The target was an antibiotic biosynthesis monooxygenase from Mesorhizobium.

Target sequence: MSKINQTVNGGSVFRVDKFVVPAGAREEILAKVRTTHELLRLQHGFVQDFLLEQFSGPGEFNLVTIVEWESQAAVDNVVPIVKDAHER

Starting nanobody, numbered sequentially along the chain: QVKLEESGGGLVQAGRSLRLSCAASEHPLLFSRLGWFRQAPGKERESVAVIDVTDGSTSYADSVKGRFTISRDNAKKTLYLQMNSLKPEDTAVYYCAAEYKLFGGYYSWGQGTQVTVSS

Structure prediction before any mutation:
């Protein structure tokens, strides 16, 4: 079975968030992002995450977060969990 | 914990102005959208004004365009609604709302502030 041609699932779902973070807010924003991503890593369907900062250059965004999920269903299942954590 | 507290409501004569404030417990950059909604007696809650945190664009209900202005002060973690030329049909409970950027798709709500406009 492992060697037969099978249709690969239509691909991962990526959630991308973009920020223009002033220097004075950097630690507060990063702390919250890190805490949220720690929760996400525990969830069913999580694949991987990235936190990308630009320290120099003319880009409009200086922080981009990316989270890869196995499916949209995985994302949908996580939304209420993240909502509950943010409201605690 | 996200906490949103509205203030500035009250009784006002038609044609006059009020400014609503909403104090938030979290930095505004953690949100994708911030907004004001209202609910009149016997009606569904409706969007009044929304600001996109990333690009600063705003949208307004047709019934308030030209009269209401949404704004924010990030340093104070405060969202505002300037309501000019008030009409009796603006009478409602006004709610502050915030949508988290990380896993958006729903709003967190304040408890609401009553605005009553007398003719």
């Amino acid at each position: 079975m492992s060697k037969i041609n099978q249709t690969v699932n239509g691909g991962s779902v990526f959630r991308v968030d973009k920020f223009v973070v002033p220097a004075g807010a950097r630690e507060e924003i990063l702390a919250k992002v890190r805490t949220t991503h720690e929760l996400l890593r525990l969830q069913h369907g999580f694949v991987q995450d990235f936190l990308l900062e630009q320290f120099s250059g003319p880009g409009e965004f200086n922080l981009v977060t990316i989270v890869e999920w196995e499916s949209q269903a995985a994302v949908d299942n996580v939304v209420p969990i993240v909502k509950d954590a943010h409201e605690r | 914990q996200v906490k949103l507290e509205e203030s500035g409501g009250g009784l006002v004569q038609a044609g006059r102005s009020l400014r609503l404030s909403c104090a938030a417990s979290e930095h505004p950059l953690l949100f994708s959208r911030l907004g004001w909604f209202r609910q009149a007696p016997g009606k569904e809650r409706e969007s009044v004004a929304v600001i996109d945190v990333t690009d600063g664009s705003t949208s307004y209900a047709d019934s308030v365009k030209g009269r209401f202005t949404i704004s924010r002060d990030n340093a104070k973690k405060t969202l505002y609604l300037q309501m000019n030329s008030l009409k009796p049909e603006d009478t409602a409970v006004y709610y502050c709302a915030a949508e988290y950027k990380l896993f958006g798709g729903y709003y967190s709500w304040g408890q609401g502030t009553q605005v009553t406009v007398s003719s």

Every structure and binding outcome here is a prediction from a computed model of the interface, and none was measured.

## Mutant 1: Y100→W

The binder's Y100, in CDR3, lay against target H86. The Y100→W mutant was predicted to bind far more tightly than the starting design. Tryptophan kept that contact and also reached target K32, suggesting that its larger ring bridged the two helical residues. This mutant became the working design.

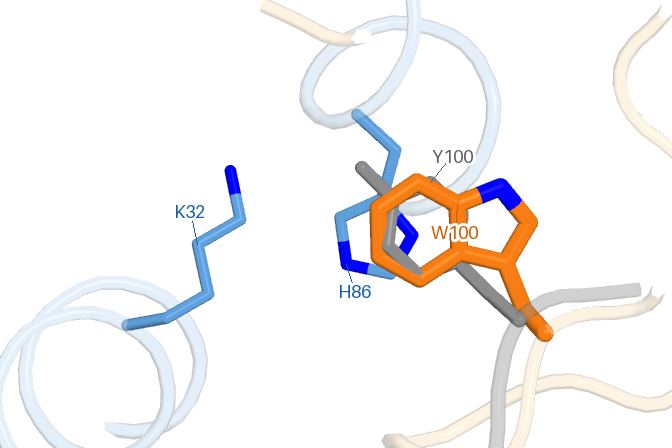
Y100→W beside target K32 and H86, with the old side chain gray, the new one orange and target residues blue. Throughout, dashed lines are the polar contacts of just the one model drawn; the description keeps to bonds found in a majority of the models.

## Mutant 2: R33→H

The binder's R33, in CDR1, had no steady contact with the target. In the model, R33→H looked like a better binder than the working design and was carried forward. Histidine made no lasting contact either, so the contacts did not explain the gain.

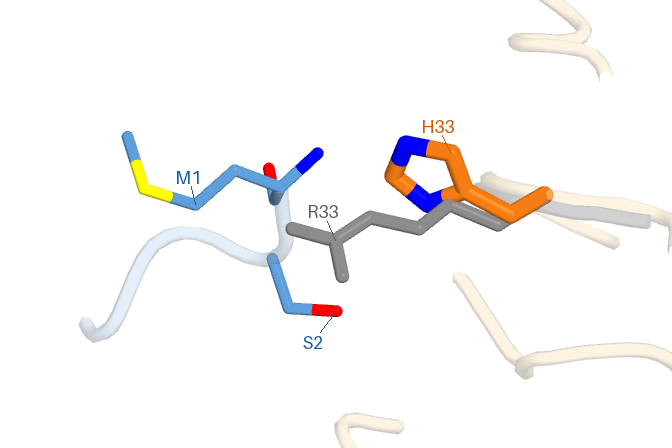
R33→H with target M1 and S2.

## Mutant 3: L29→Y/L102→F

In CDR1, L29 touched target P22, while L102 in CDR3 sat among target F19, K32, V33 and T36. L29→Y/L102→F appeared to impair predicted binding and was dropped. Tyrosine added target V20, and phenylalanine traded target K32 for H86. Either ring may have been too bulky for a site that suited leucine.

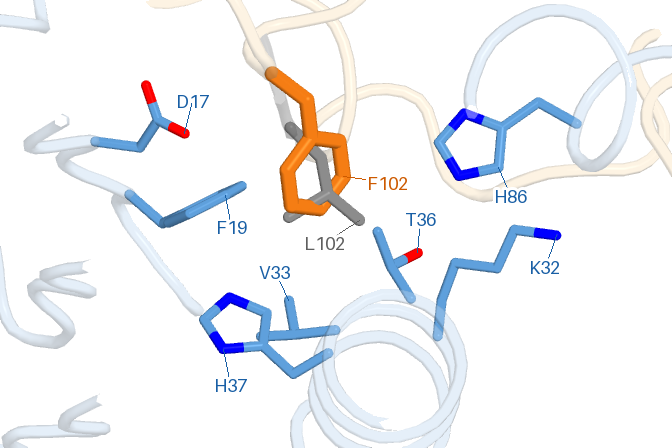
L102→F among target F19, K32, V33, T36 and H86.

## Mutant 4: K101→R/Y106→R

In CDR3, K101 hydrogen-bonded to the target's K18 backbone and touched F19, while Y106 leaned on target K83 and hydrogen-bonded to H86. With K101→R/Y106→R in the binder, predicted affinity fell steeply, and neither edit was kept.

The binder's R101 gained a salt bridge to target D17, but its R106 lacked the bond to H86, and its F103 lost a backbone hydrogen bond to D17. The new charge pair apparently could not offset the losses.

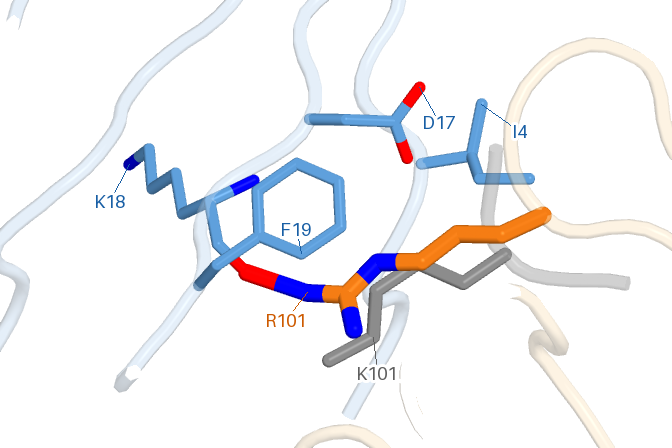
K101→R near target D17, K18 and F19.

## Mutant 5: L30→Y/L102→F

CDR1's L30 rested on target I29 and K32, on the same helix that binder L102 touched. L30→Y/L102→F was computed to be a much looser binder than the working design and was discarded. The model could not place it reliably, leaving its contacts unknown. Two larger rings may have crowded the helix, although neither edit was tested alone.

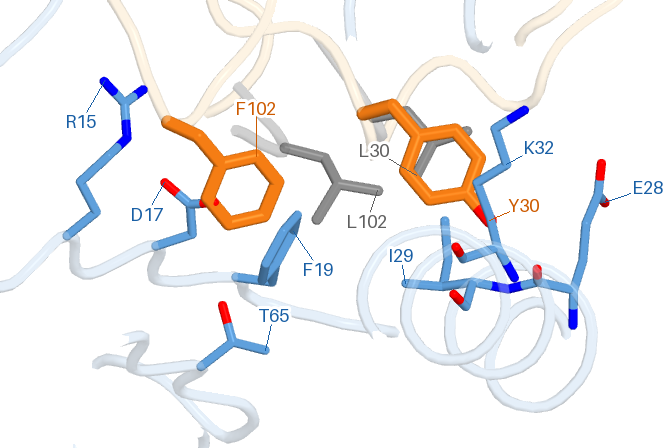
L30→Y/L102→F laid onto the earlier design's pose, near target F19, I29 and K32.

## Mutant 6: L29→H/F103→E

The binder's L29 touched target P22, and F103 in CDR3 filled a largely hydrophobic pocket formed by target R15, L40, W69, V78, V79 and V82. The L29→H/F103→E mutant was predicted to bind less tightly than the working design and was set aside.

Histidine hydrogen-bonded to the target's V20 backbone. Glutamate formed a salt bridge with target R15 and a hydrogen bond with W69, but lost the three valines and sat near the negatively charged D17. Lost packing and charge repulsion plausibly outweighed the new bonds.

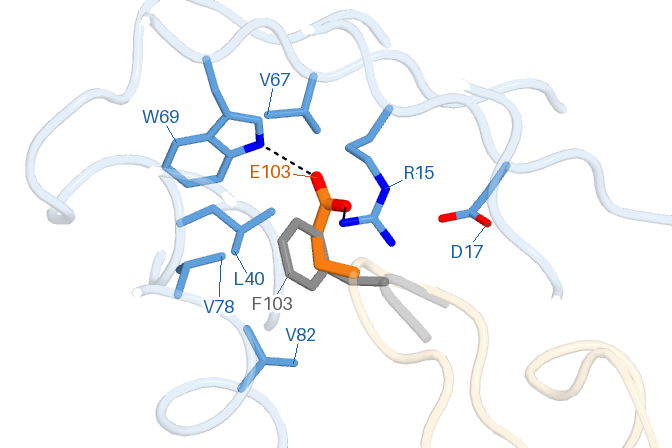
F103→E among target R15, D17, L40, W69 and V82.

## Mutant 7: G105→N

The binder's G105, in CDR3, made no stable target contact. G105→N looked like a worse binder than the working design in the model and was not adopted. Asparagine only grazed target R15, while binder G104 lost its backbone hydrogen bond to that residue and binder S108 left target E87. The added side chain may have shifted the loop for little return.

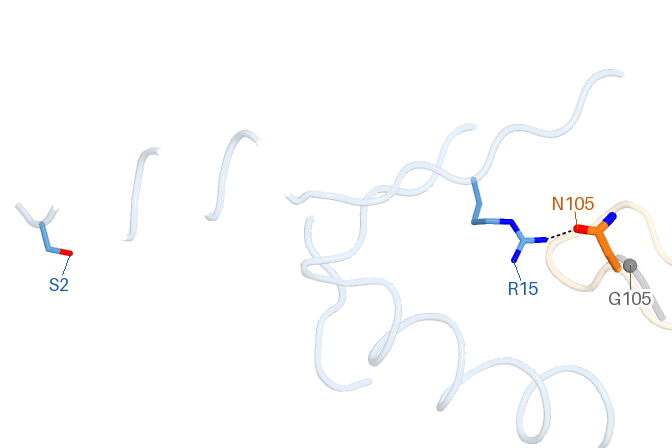
G105→N with target S2 and R15.

## Mutant 8: W100→E

The binder's W100 spanned target K32 and H86. W100→E appeared to impair predicted binding severely, so tryptophan stayed. No trustworthy bound structure emerged. Although glutamate could in principle pair with the target's lysine, the site probably needed the broad surface of a ring.

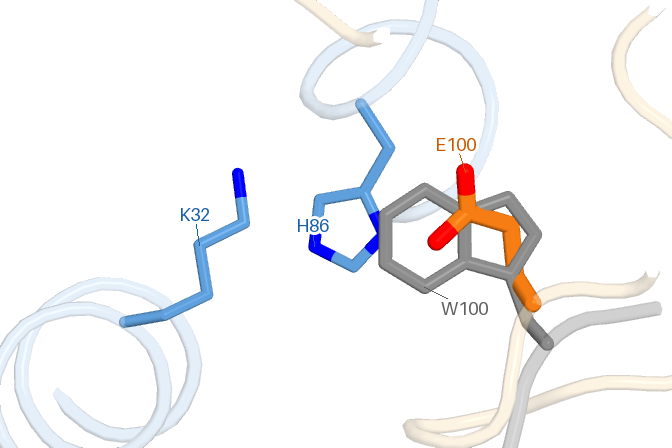
W100→E with target K32 and H86.

## Mutant 9: G104→N/Y107→T

In CDR3, G104 made a backbone hydrogen bond to target R15, and Y107 brushed target K83 and E87. When G104→N/Y107→T went into the binder, computed affinity dropped sharply, and the pair was rejected.

Asparagine touched target V79, its backbone now bonding to target K3 in place of R15, while threonine remained peripheral. Losing glycine's flexibility or tyrosine's support could have distorted the loop, but the two effects could not be separated.

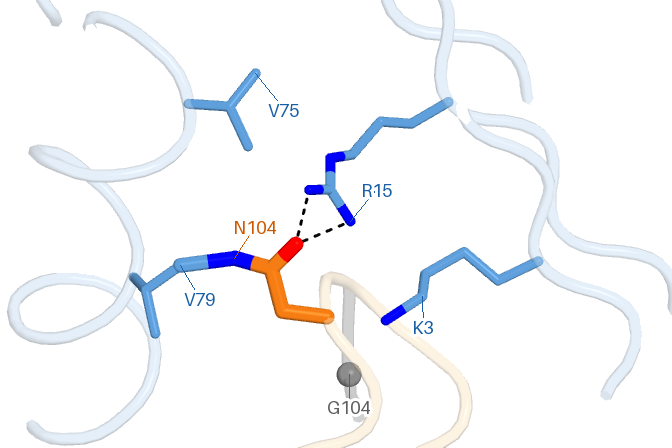
G104→N near target K3, R15 and V79.

## Mutant 10: W100→F

This edit put a smaller aromatic ring where binder W100 met target K32 and H86. W100→F came out as a far looser predicted binder than the working design and was dropped. Phenylalanine touched only H86, as the original tyrosine had, and binder F103 lost its backbone bond to target D17. Tryptophan's size therefore seemed to matter beyond aromaticity alone.

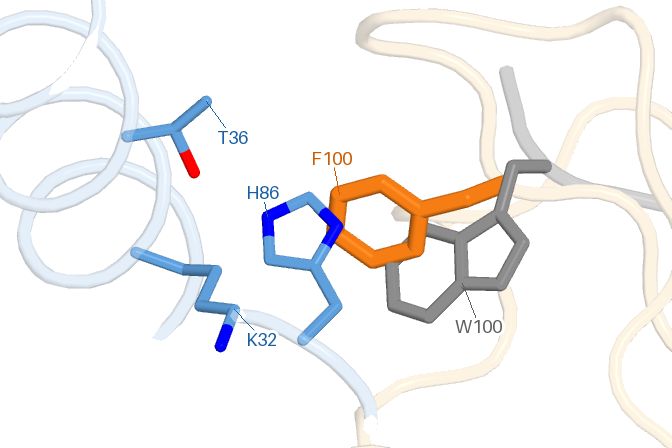
W100→F beside target K32, T36 and H86.

## Mutant 11: L30→M/G105→N

The binder's L30 lay against target I29 and K32, while its G105 had no regular partner. The L30→M/G105→N mutant was predicted to bind more tightly than the working design, and both edits were carried forward.

Methionine contacted target K32 and V33, and asparagine skimmed target K3. Nearby, binder H27 gained target K32 and binder L29 gained target V21. Since G105→N alone had been unfavorable, methionine probably drove the gain, perhaps because its flexible chain let CDR1 settle against the helix. Whether it needed the asparagine remained untested.

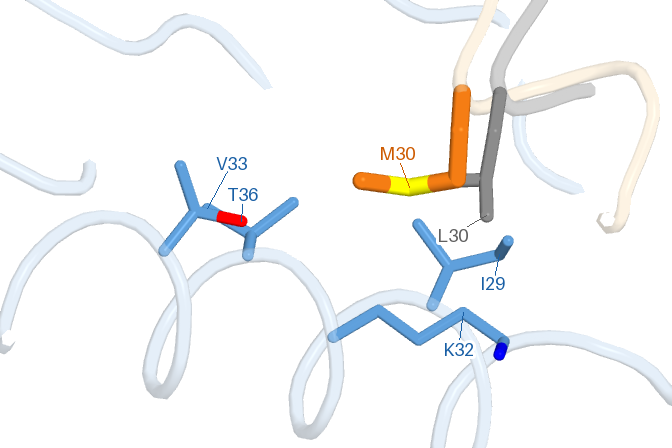
L30→M alongside target I29, K32 and V33.

## Mutant 12: Y106→F

The binder's Y106 now lay along target V79, V82, K83 and H86, hydrogen-bonding to the last. As modelled, Y106→F looked like a worse binder than the working design and was not kept. Phenylalanine retained only V82 and K83, suggesting that the hydroxyl had helped anchor the ring on this helix.

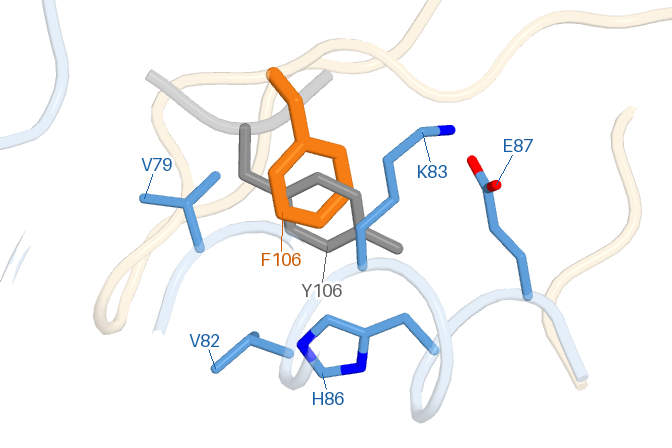
Y106→F against target V79, V82, K83 and H86.

## Mutant 13: G104→L

In the working design, G104 made only faint contact with target R15, V75 and V79. G104→L appeared to weaken predicted binding greatly, so glycine stayed. Leucine pressed against R15 and V75, but binder F103 lost target V78 and binder V2 lost its packing with target H86. A side chain here may have displaced the neighboring phenylalanine or strained the turn.

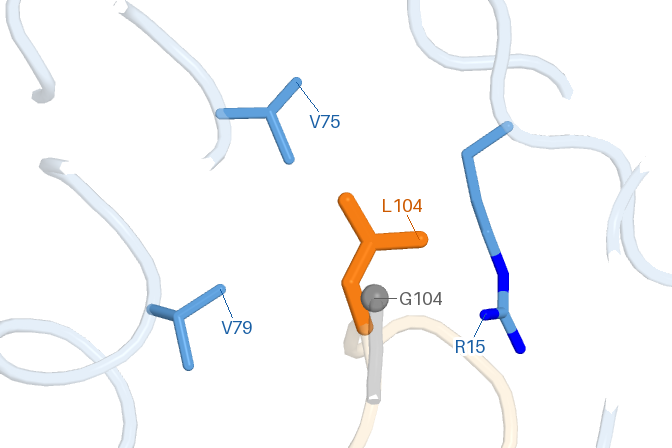
G104→L near target R15, V75 and V79.

## Mutant 14: T54→Y/Y106→M

CDR2's T54 touched target F61, while binder Y106 covered the target helix from V79 to H86. Once T54→Y/Y106→M was introduced, predicted affinity fell far below that of the working design, and both edits were dropped.

The new tyrosine added target K18, V20 and E60. Methionine kept the helix contacts without the hydrogen bond, and binder L102 lost target F19 and V33. The missing bond, a shift forced by the bulkier CDR2, or both could have been responsible.

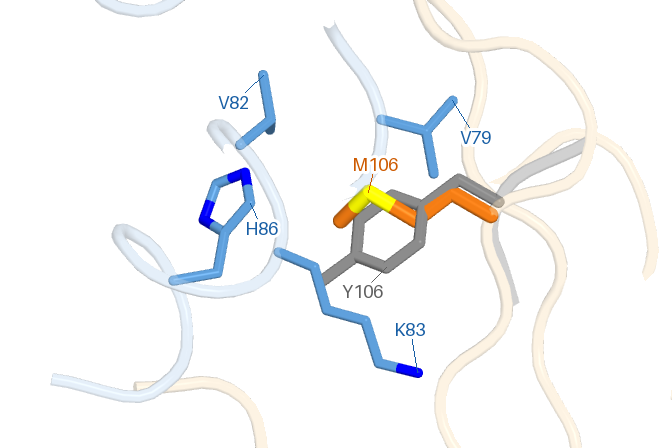
Y106→M along target V79, V82, K83 and H86.

## Mutant 15: F103→L

The binder's F103 nestled among target T36, L40, V78 and V82, with a backbone hydrogen bond to target R15. F103→L was computed to bind more loosely than the working design and was discarded. Leucine kept the bond and gained target V79 but no longer reached T36 or L40, so it probably filled the pocket less completely.

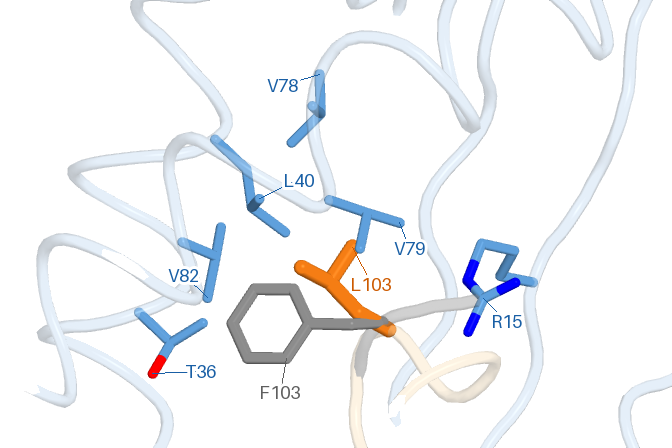
F103→L among target T36, L40, V78, V79 and V82.

## Mutant 16: L102→P

The binder's L102 touched target D17, F19, V33, T36 and T65, and its backbone hydrogen-bonded to D17. The L102→P mutant was predicted to bind far less tightly than the working design and was rejected. Proline kept only F19 and T36, and binder V2 lost its backbone bond to target H86. Proline's short, rigid ring and missing amide hydrogen likely cost both packing and hydrogen bonding.

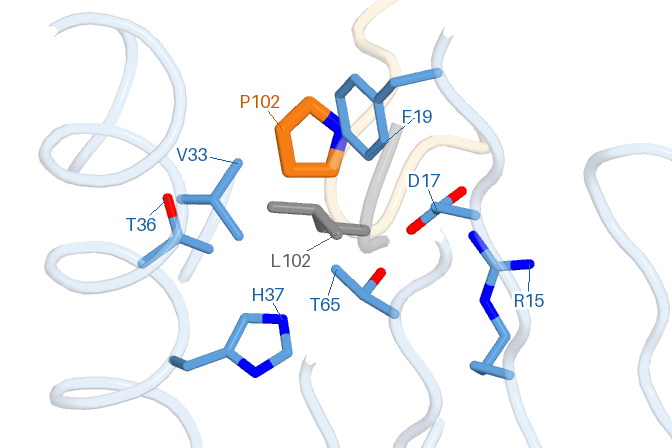
L102→P with target D17, F19, V33, T36 and T65.

## What the predictions favored

The best design carried L30→M/R33→H/Y100→W/G105→N. Its interface was modelled with confidence, and it was predicted to bind far better than the starting nanobody.

Final sequence: QVKLEESGGGLVQAGRSLRLSCAASEHPLMFSHLGWFRQAPGKERESVAVIDVTDGSTSYADSVKGRFTISRDNAKKTLYLQMNSLKPEDTAVYYCAAEWKLFGNYYSWGQGTQVTVSS

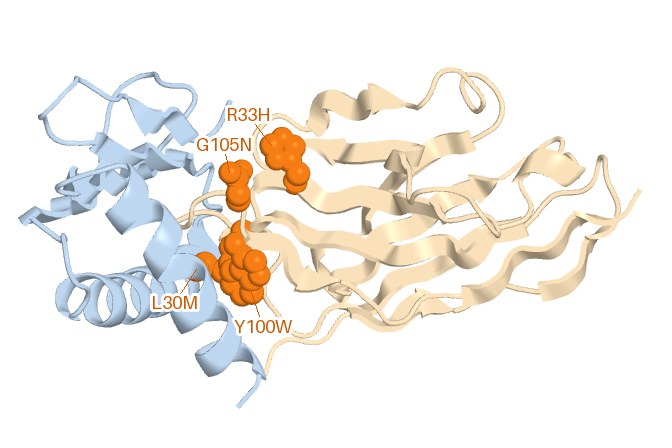
The final complex, with the target pale blue, the binder pale orange and the changed side chains as orange spheres.

The predictions favored an interface carried mainly by the binder's CDR3. That meant tryptophan at 100 against target H86, leucine at 102 between the target's strands and helix, phenylalanine at 103 in the hydrophobic pocket, and tyrosine at 106 with its hydroxyl available to H86. Glycine was preferred at 104, and the binder's 101–103 stretch hydrogen-bonded along the target strand at R15, D17 and K18. In CDR1, the predictions favored flexible methionine at 30, tested only alongside N105, and histidine at 33, for reasons the contacts did not reveal.

They disfavored smaller or acidic residues at binder positions 100 and 103, proline at 102 and added bulk at 104, as well as the paired edits that put aromatic rings at 29, 30, 54 or 102. New salt bridges and extra contacts did not improve predicted binding in mutants that gave up CDR3's established packing and hydrogen bonds.